# Designing an antibody Fv against a UPF0058 family protein

Our target is a UPF0058 family protein from Haloarculaceae: MRKQELIHIHSLLVVTRQHLAEQADIEIPADAFDGYDDSGIGPTAIAERKDAHKAAVHQLLDGFQTTLNTHKKSADALTPSSESVDASPAQSS

Our starting Fv, with VH and VL each numbered sequentially: VH: QVQLQESGAEVMKPGASVKISCKATGYTFTDDEIEWVKQRPGHGLEWIGEIDPEYGDTYYNEKFKGKATFTADTSSNTAYMQLSSLTSEDSAVYYCARLQYGVMYWGQGTTLTVSS VL: DIELTQSPATLSVTPGDSVSLSCRASQSVNKILHWYQQKSHESPRLLIKYATTLESGIPSRFSGSGSGTDFTLSINSVETEDFGMYFCQQMKGRVPTFGGGTKLEIK

Predicted complex (target, then binder):
């Protein structure tokens, strides 16, 4: 992948994170994006090495995965058919 | 297993050129940049520069421009560093390293001795 | 270039002692600082990445702390195999740089 293409992906993932943070029904875990934020490498750092942008993209994807896994657990807990109106939940995976 | 295997020790005369090889196995060679590092006793570790083997793009530490030249051969999964116009100051151990998400994973090193 | 200053230059200790090694950067490197061990005639071995993350296969007696400009590598209860050189390395700047090293030697 070209460095310029990787920077475009990096930028799109930052925008996606901003949109996710604005959703009222989604809670971003406090530390989900710490790896990304601690790096200090944003998509405007065009003079940084290609690998810095690879690492940034990887950190953002990890943050998304953590957030979506947490949201799935919260959404499953709020589903009225399985936990709060208990009629013997079948323990299915 | 991921492995970087460097070429063997070299003894060279001042003014000569040398080419050090770094053969990669255990991963897709074009996925990651190869870093080059110089180590002299008493002078520590110095980054020489890097090559992107996918496109052949290079970046050199200003201190080594004109001294070091990087190439890569994707058919043999081998990176090369050429050092030109050797002096006694070039006597050192030279490492290649695979760069993965900001972290270096090192080859075994190549000892270069430049003496008259 | 970002300069890394390691102190002390030499630490003489007895096995079982606990020690801390310092690395100070001339400007912030955030957490993009790695610690390496190097024994005689060997290549550098990664211990700690991103200031605090222990590399897989490294004993838990090694730990890292810090952010910005001040970093510490700690070794809890030094073992005989731990003697050697320790380097910090920053990867925040376009030009990666290394500290001058701390030699850990037997007292």
């Amino acid at each position: 992948m070209r460095k310029q293409e990787l920077i475009h992906i990096h930028s799109l993932l930052v925008v996606t994170r901003q949109h996710l943070a604005e959703q009222a029904d989604i809670e971003i875990p406090a530390d989900a994006f710490d790896g990304y934020d601690d790096s200090g490498i944003g998509p405007t750092a065009i003079a940084e090495r290609k690998d810095a942008h690879k690492a940034a993209v990887h950190q953002l994807l990890d943050g998304f995965q953590t957030t979506l896994n947490t949201h799935k657990k919260s959404a499953d807990a709020l589903t009225p058919s399985s936990e709060s109106v208990d009629a013997s939940p079948a323990q299915s995976s | 297993q991921v492995q970087l295997q460097e070429s063997g020790a070299e003894v060279m005369k001042p003014g000569a050129s040398v080419k050090i090889s770094c053969k990669a196995t255990g991963y897709t060679f074009t996925d990651d940049e190869i870093e080059w590092v110089k180590q002299r006793p008493g002078h520590g570790l110095e980054w020489i520069g890097e090559i992107d083997p996918e496109y052949g793009d290079t970046y050199y530490n200003e201190k080594f421009k004109g001294k070091a030249t990087f190439t890569a051969d994707t058919s043999s999964n081998t990176a090369y560093m050429q050092l030109s116009s050797l002096t006694s100051e070039d006597s050192a151990v030279y490492y290649c390293a695979r760069l993965q998400y900001g972290v270096m994973y090192w080859g075994q090193g190549t000892t270069l001795t430049v003496s008259s | 270039d970002i300069e890394l200053t390691q102190s002390p230059a030499t630490l003489s200790v007895t096995p079982g002692d606990s020690v801390s090694l310092s690395c100070r950067a001339s400007q912030s490197v955030n957490k993009i600082l790695h610690w390496y061990q190097q024994k005689s005639h060997e290549s550098p071995r990664l211990l700690i990445k991103y200031a605090t993350t222990l590399e897989s296969g490294i004993p838990s007696r090694f730990s890292g702390s810090g952010s910005g400009t001040d970093f510490t590598l700690s070794i809890n209860s030094v073992e005989t195999e731990d003697f050697g050189m320790y380097f910090c390395q920053q990867m925040k700047g376009r030009v990666p740089t290394f500290g001058g090293g701390t030699k850990l030697e037997i007292k």

Every structure and outcome we discuss is a computed prediction, and none rests on a measured affinity.

## VH p.Glu33Thr

Upon VH p.Glu33Thr, the complex is predicted to form about as readily. In CDR-H1, the glutamate makes a salt bridge with target Lys54 and a hydrogen bond to the backbone of target Asp51, but also sits near that aspartate's negative charge. Threonine keeps no lasting contact, so perhaps lost attraction and relieved repulsion cancel. The start remains our parent sequence, the best so far, on which each step builds.

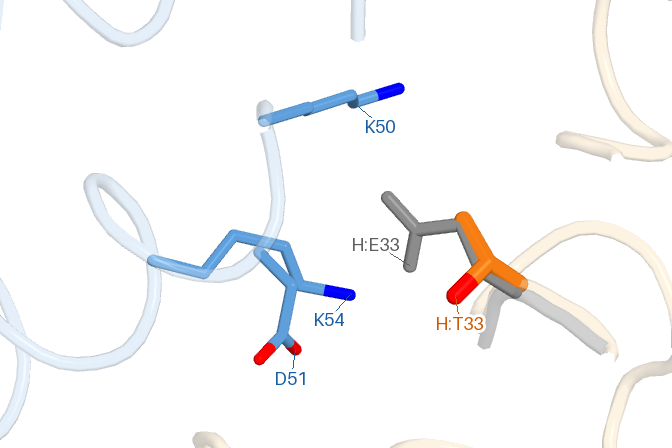
VH p.Glu33Thr, old side chain in gray and new in orange, with target Lys50, Asp51 and Lys54 in blue. The close-ups each come from a single predicted structure, whose polar contacts are dashed; a bond that most other predictions lack is treated as absent in the text.

## VH p.Leu99Trp / VL p.Tyr50Asp

In the presence of VH p.Leu99Trp / VL p.Tyr50Asp, predicted binding appears greatly diminished. In CDR-H3, tryptophan keeps leucine's contact with target Asp51 and adds Arg49. In CDR-L2, aspartate loses tyrosine's faint touch on target Ala55. Contacts elsewhere with target Asp38, Ser39 and Ala55 also go. Bulk or new charge could be responsible, and we keep neither swap.

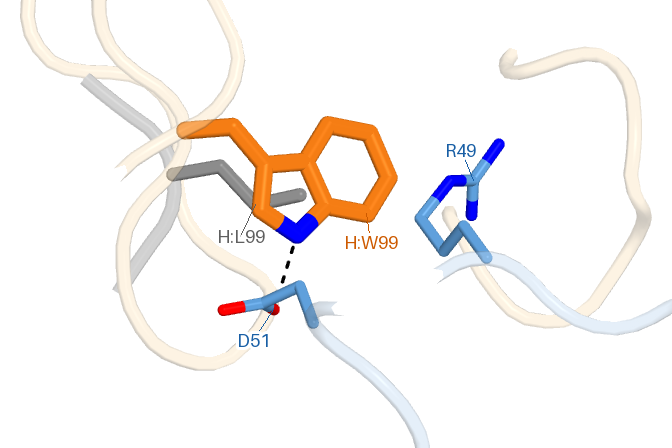
VH p.Leu99Trp with target Arg49 and Asp51.

## VH p.Asp52Trp

Predicted affinity following VH p.Asp52Trp turns out far lower. This CDR-H2 aspartate forms a salt bridge with target Lys50. Tryptophan rests against the lysine but cannot balance its charge, which probably explains the drop. The aspartate stays.

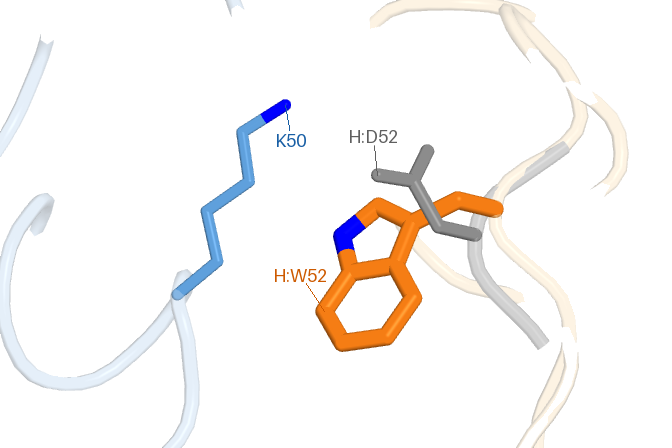
VH p.Asp52Trp with target Lys50.

## VL p.Tyr50Ile

Upon VL p.Tyr50Ile, the modelled complex forms about as readily. Tyrosine only grazes target Ala55, isoleucine makes no stable contact, and VL Lys31 slips off target Asp38. The ring seems to contribute little, and the parent sequence stands.

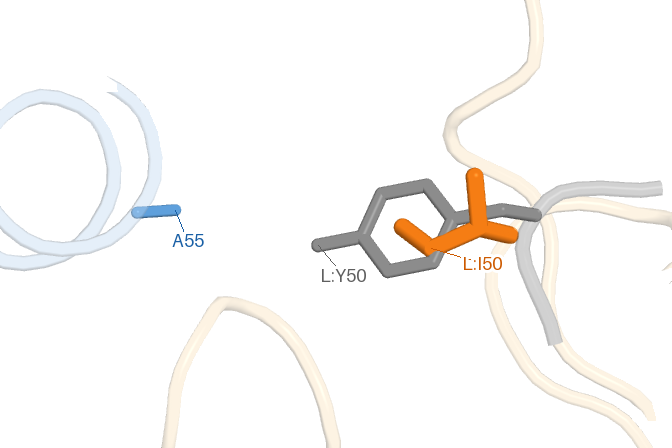
VL p.Tyr50Ile with target Ala55.

## VL p.Arg94Pro

In the presence of VL p.Arg94Pro, computed binding appears diminished. This CDR-L3 arginine lies along target Arg49, despite their like charges, and hydrogen-bonds to it through the backbone. Proline, which has no amide hydrogen and restricts the loop, hardly reaches Arg49, and VL Pro96 loses its contact there too. Those losses seem to outweigh any relief from repulsion, so we leave this swap behind.

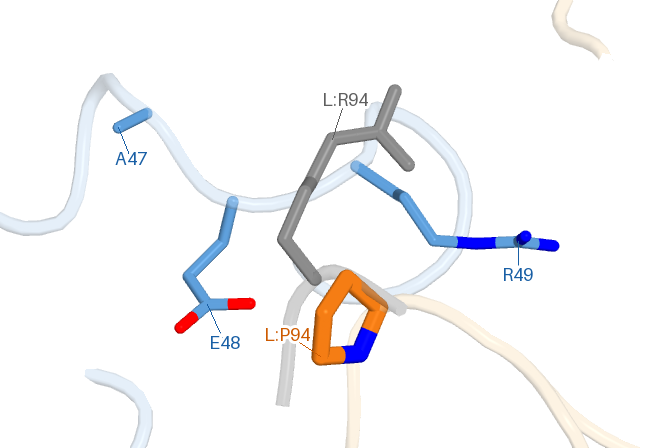
VL p.Arg94Pro with target Ala47, Glu48 and Arg49.

## VH p.Asp52Tyr / VL p.Lys92Ser

Affinity following VH p.Asp52Tyr / VL p.Lys92Ser is predicted to be far lower. Again an aromatic ring leans on target Lys50 where there was a salt bridge. In CDR-L3, lysine brushes target Ser39, Ile41 and Glu48, while serine brushes only Glu48. VL Pro96 also leaves target Arg49. The earlier tryptophan makes us suspect the missing aspartate, though this step cannot separate the swaps. We discard both.

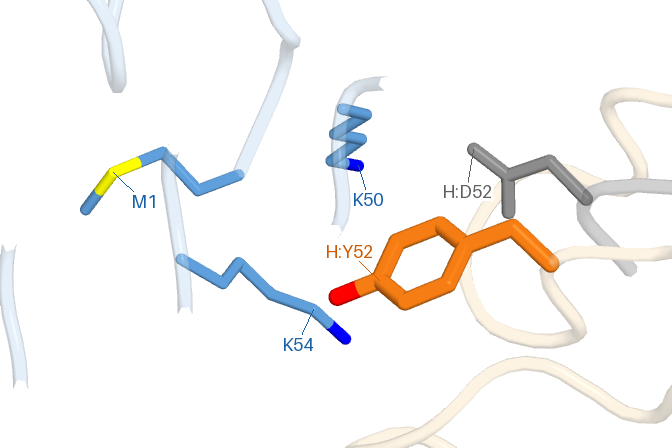
VH p.Asp52Tyr with target Met1, Lys50 and Lys54.

## VL p.Lys92Arg

Upon VL p.Lys92Arg, the complex is predicted to form more readily. Where lysine only skims the surface, arginine settles against target Ile41 and makes a salt bridge with Glu48. The charge is the same, so the reach and broad, flat tip of arginine probably make the difference. Although VL Asn30 loses a hydrogen bond to the backbone of target Ser39, this becomes the parent sequence.

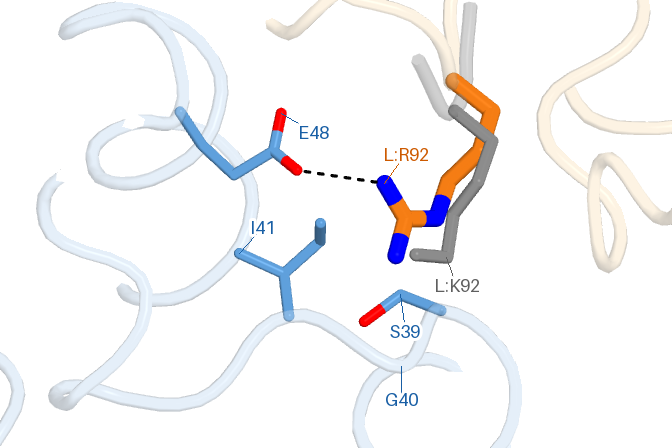
VL p.Lys92Arg with target Ser39, Gly40, Ile41 and Glu48.

## VH p.Glu33Tyr / VL p.Gly93Gln

In the presence of VH p.Glu33Tyr / VL p.Gly93Gln, modelled binding appears sharply diminished. Tyrosine gives up the salt bridge to target Lys54 and only grazes Arg49 and Lys50. Glutamine, like glycine, scarcely meets target Arg49. VH Asp32 picks up Lys54, but VH Tyr101 loses its backbone bond to target Asp51, and VL Met91 and Pro96 leave Arg49. Since threonine was tolerated at VH 33, we might suspect crowding or lost glycine flexibility more than the salt bridge. Neither swap stays.

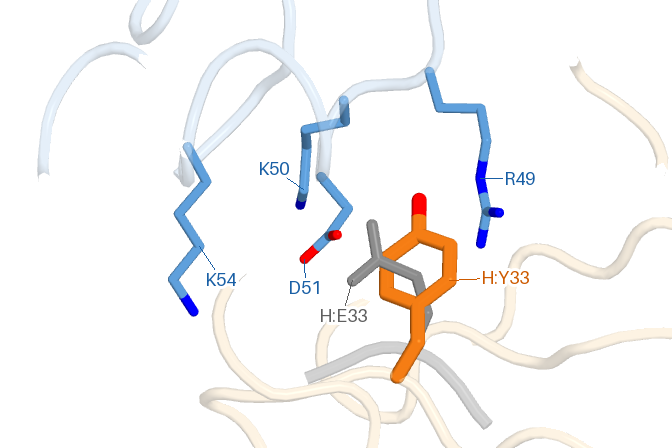
VH p.Glu33Tyr with target Arg49, Lys50, Asp51 and Lys54.

## VH p.Tyr101Ser / VL p.Pro96Ile

Computed affinity following VH p.Tyr101Ser / VL p.Pro96Ile turns out much lower. This CDR-H3 tyrosine covers Lys54, Ala55 and His58 on a target helix. Serine keeps the backbone hydrogen bond to target Asp51 but is too small to cover that patch. Isoleucine, meanwhile, loses proline's contact with target Arg49. Either loss could matter, and we drop the pair.

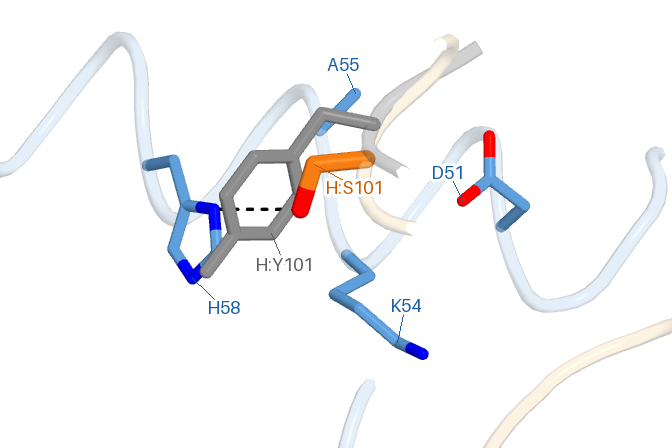
VH p.Tyr101Ser with target Asp51, Lys54, Ala55 and His58.

## VL p.Arg94His

Upon VL p.Arg94His, the predicted complex forms less readily. Histidine retains the backbone bond to target Arg49 and avoids the like-charge pairing, but no longer lies against that residue. Among other shifts, VH Glu54 loses its salt bridge to target Lys50, and VH Tyr101 loosens its hold. Taken with proline, this suggests that side-chain contact with Arg49 matters. We keep the parent sequence.

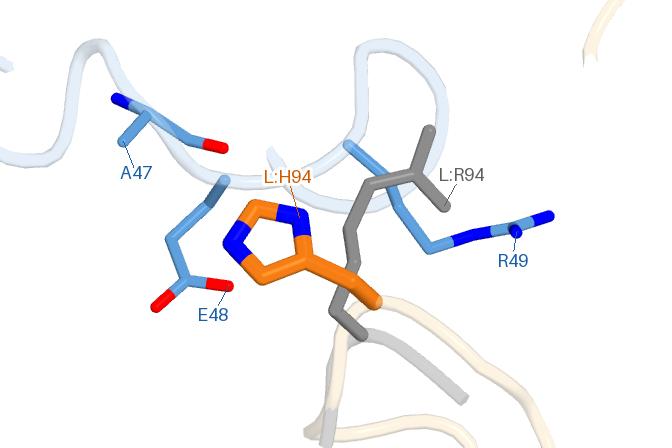
VL p.Arg94His with target Ala47, Glu48 and Arg49.

## VH p.Tyr101Asp

In the presence of VH p.Tyr101Asp, predicted binding appears greatly diminished. Aspartate keeps the backbone bond, still meets target Ala55 and His58, and even hydrogen-bonds to the histidine. However, it abandons target Lys54 and brings negative charge close to Asp51. A new hydrogen bond apparently cannot make up for that, so tyrosine stays.

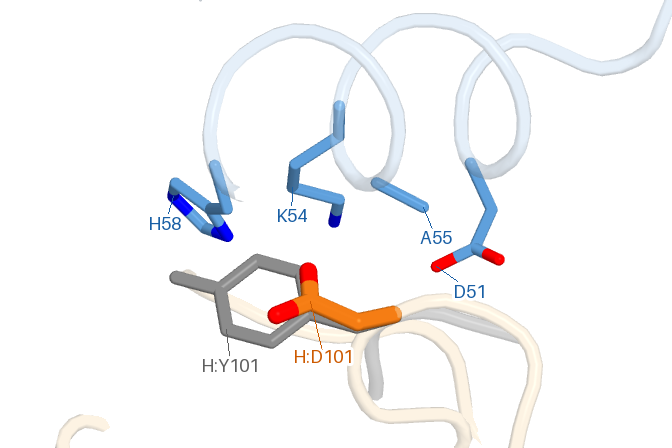
VH p.Tyr101Asp with target Asp51, Lys54, Ala55 and His58.

## VH p.Tyr101Lys

Expected affinity following VH p.Tyr101Lys turns out far lower. The variant has no reliable placement on the target, so we cannot read new contacts. Plausibly, a flexible positive chain is a poor substitute for a ring beside target Lys54. The parent sequence is unchanged.

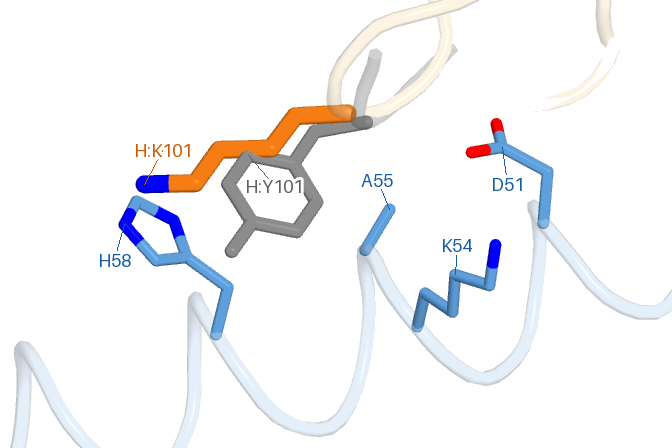
VH p.Tyr101Lys laid onto the earlier design's pose, with target Asp51, Lys54, Ala55 and His58.

## VH p.Tyr101Trp

Upon VH p.Tyr101Trp, the modelled complex forms less readily, though the drop is milder than with aspartate or lysine. The binder shifts, and tryptophan meets target Met1, Leu6, Lys54 and Val57, giving up Ala55, His58 and the backbone bond to Asp51. VH Thr30 and Asp31 gain contacts, while VH Glu54 and Tyr55 lose contacts at the target's N-terminus. We infer that ring size matters as well as aromatic character, and keep tyrosine.

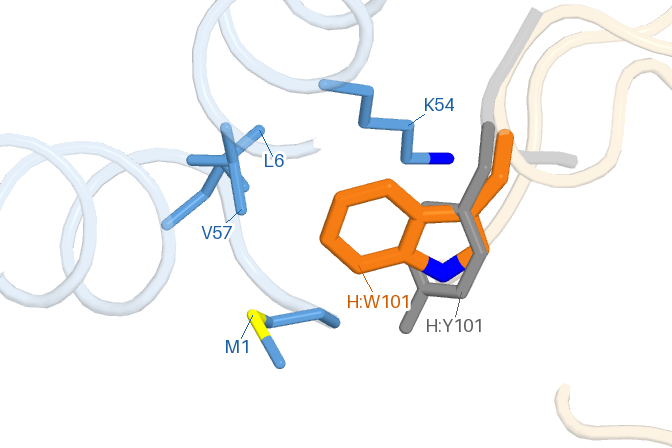
VH p.Tyr101Trp with target Met1, Leu6, Lys54 and Val57, the old binder laid onto the new pose.

## VL p.Asn30Thr / VL p.Met91Trp

In the presence of VL p.Asn30Thr / VL p.Met91Trp, computed binding appears diminished. In CDR-L1, threonine still touches target Asp38 but loses asparagine's hydrogen bond to its backbone and the contact with Ser39. Tryptophan, like methionine, rests on target Arg49. Contacts also rearrange across VH, where Glu54 and Tyr55 lose interactions with target Met1. We cannot assign the cost to either swap, and take neither forward.

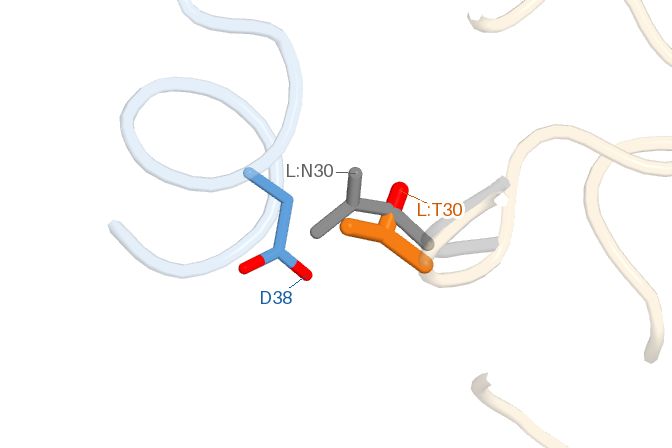
VL p.Asn30Thr with target Asp38, the old binder laid onto the new pose.

## VH p.Gln100Arg / VL p.Arg94Trp

Predicted affinity following VH p.Gln100Arg / VL p.Arg94Trp turns out higher. At VH 100, arginine only brushes target Asp51, as glutamine did. At VL 94, tryptophan keeps the backbone bond to target Arg49, spreads over Glu48 and Arg49, and hydrogen-bonds to the backbone of Ala47. Unlike proline or histidine, it sheds the like charge while preserving side-chain contact. That is an appealing explanation, but neither swap is tested alone. Both enter the parent sequence.

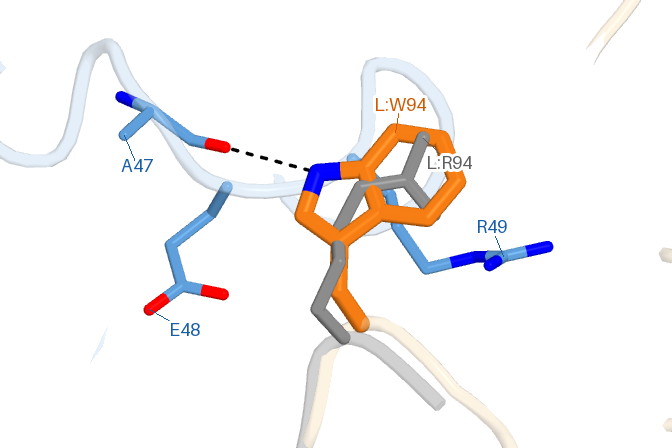
VL p.Arg94Trp with target Ala47, Glu48 and Arg49.

## VL p.Lys31Arg

Upon VL p.Lys31Arg, the complex is predicted to form about as readily. Both side chains touch target Asp38 from CDR-L1, and arginine adds a salt bridge. The contacts do not explain why this brings no gain, and we retain lysine.

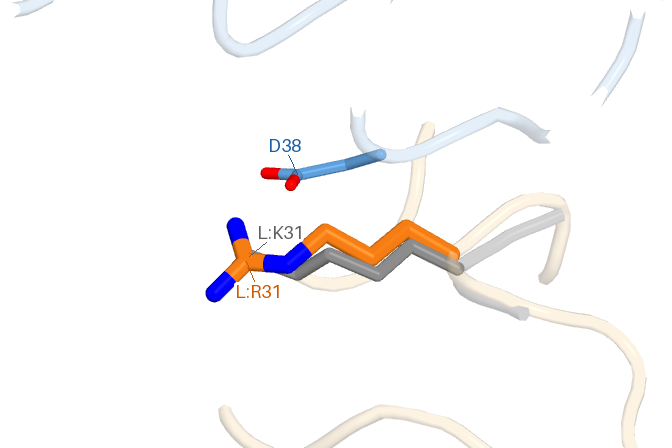
VL p.Lys31Arg with target Asp38.

## VH p.Gly102Leu

In the presence of VH p.Gly102Leu, modelled binding appears enhanced. This CDR-H3 glycine offers only a backbone hydrogen bond to target Asp51. Leucine keeps it and nestles against target Arg49, Asp51, Ala52 and Ala55. It probably fills unused space, enough to outweigh VH Asp32 now sitting near the like charge of Asp51. We carry it forward.

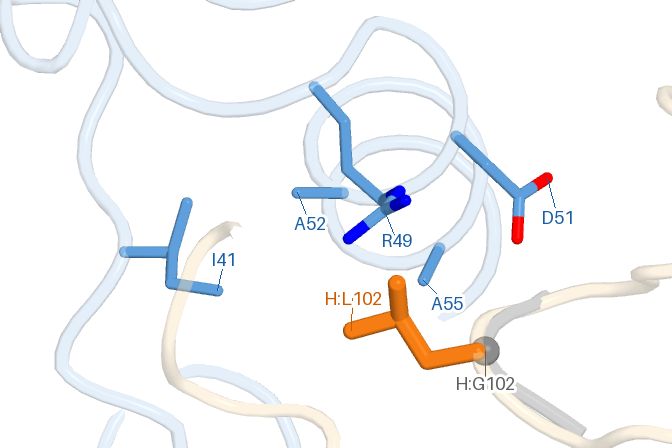
VH p.Gly102Leu with target Ile41, Arg49, Asp51, Ala52 and Ala55.

## VL p.Asn30Ser

Computed affinity following VL p.Asn30Ser turns out essentially unchanged. Serine touches target Ser39 as asparagine does in this parent sequence, although VL Ile32 loses contact with target Ser39 and Ile41. This edge of the interface seems forgiving, and we keep asparagine.

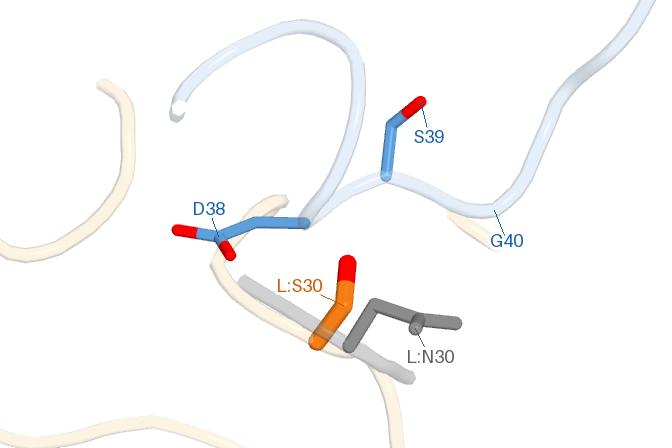
VL p.Asn30Ser with target Asp38, Ser39 and Gly40.

## The resulting design and what the target wants

The best design carries VH p.Gln100Arg / VH p.Gly102Leu / VL p.Lys92Arg / VL p.Arg94Trp. It is predicted to bind far better than the start, with a confidently modelled interface.

Here is its sequence: VH: QVQLQESGAEVMKPGASVKISCKATGYTFTDDEIEWVKQRPGHGLEWIGEIDPEYGDTYYNEKFKGKATFTADTSSNTAYMQLSSLTSEDSAVYYCARLRYLVMYWGQGTTLTVSS VL: DIELTQSPATLSVTPGDSVSLSCRASQSVNKILHWYQQKSHESPRLLIKYATTLESGIPSRFSGSGSGTDFTLSINSVETEDFGMYFCQQMRGWVPTFGGGTKLEIK

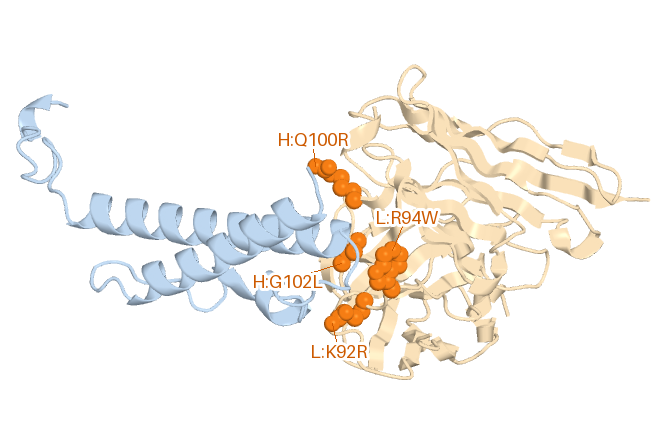
The whole final complex, target in pale blue and binder in pale orange, with side chains that differ from the start as orange spheres.

The predictions favor a binder centred on the target's stretch from Ala47 to His58, with acids facing its basic residues. VH Asp52 and Glu54 pair with target Lys50, and VH Glu35 and Glu50 with Arg49, although only Asp52 among these is tested by a swap. VH Tyr55 holds the target's N-terminus.

Along the helix, they favor tyrosine at VH 101 and leucine at VH 102, both bonded through the backbone to target Asp51. Beside the preceding loop, they favor arginine at VL 92 for target Glu48 and, with the credit shared with VH Arg100, tryptophan at VL 94 across Glu48 and Arg49.

They disfavor aromatics at VH 52, charged or larger side chains at VH 101, and residues at VL 94 that lose contact with target Arg49. VH 33 and VL 30, 31 and 50 each tolerate a substitution without predicted gain. Above all, the predictions favor adding well-fitted contact while preserving the central salt bridges and backbone bonds.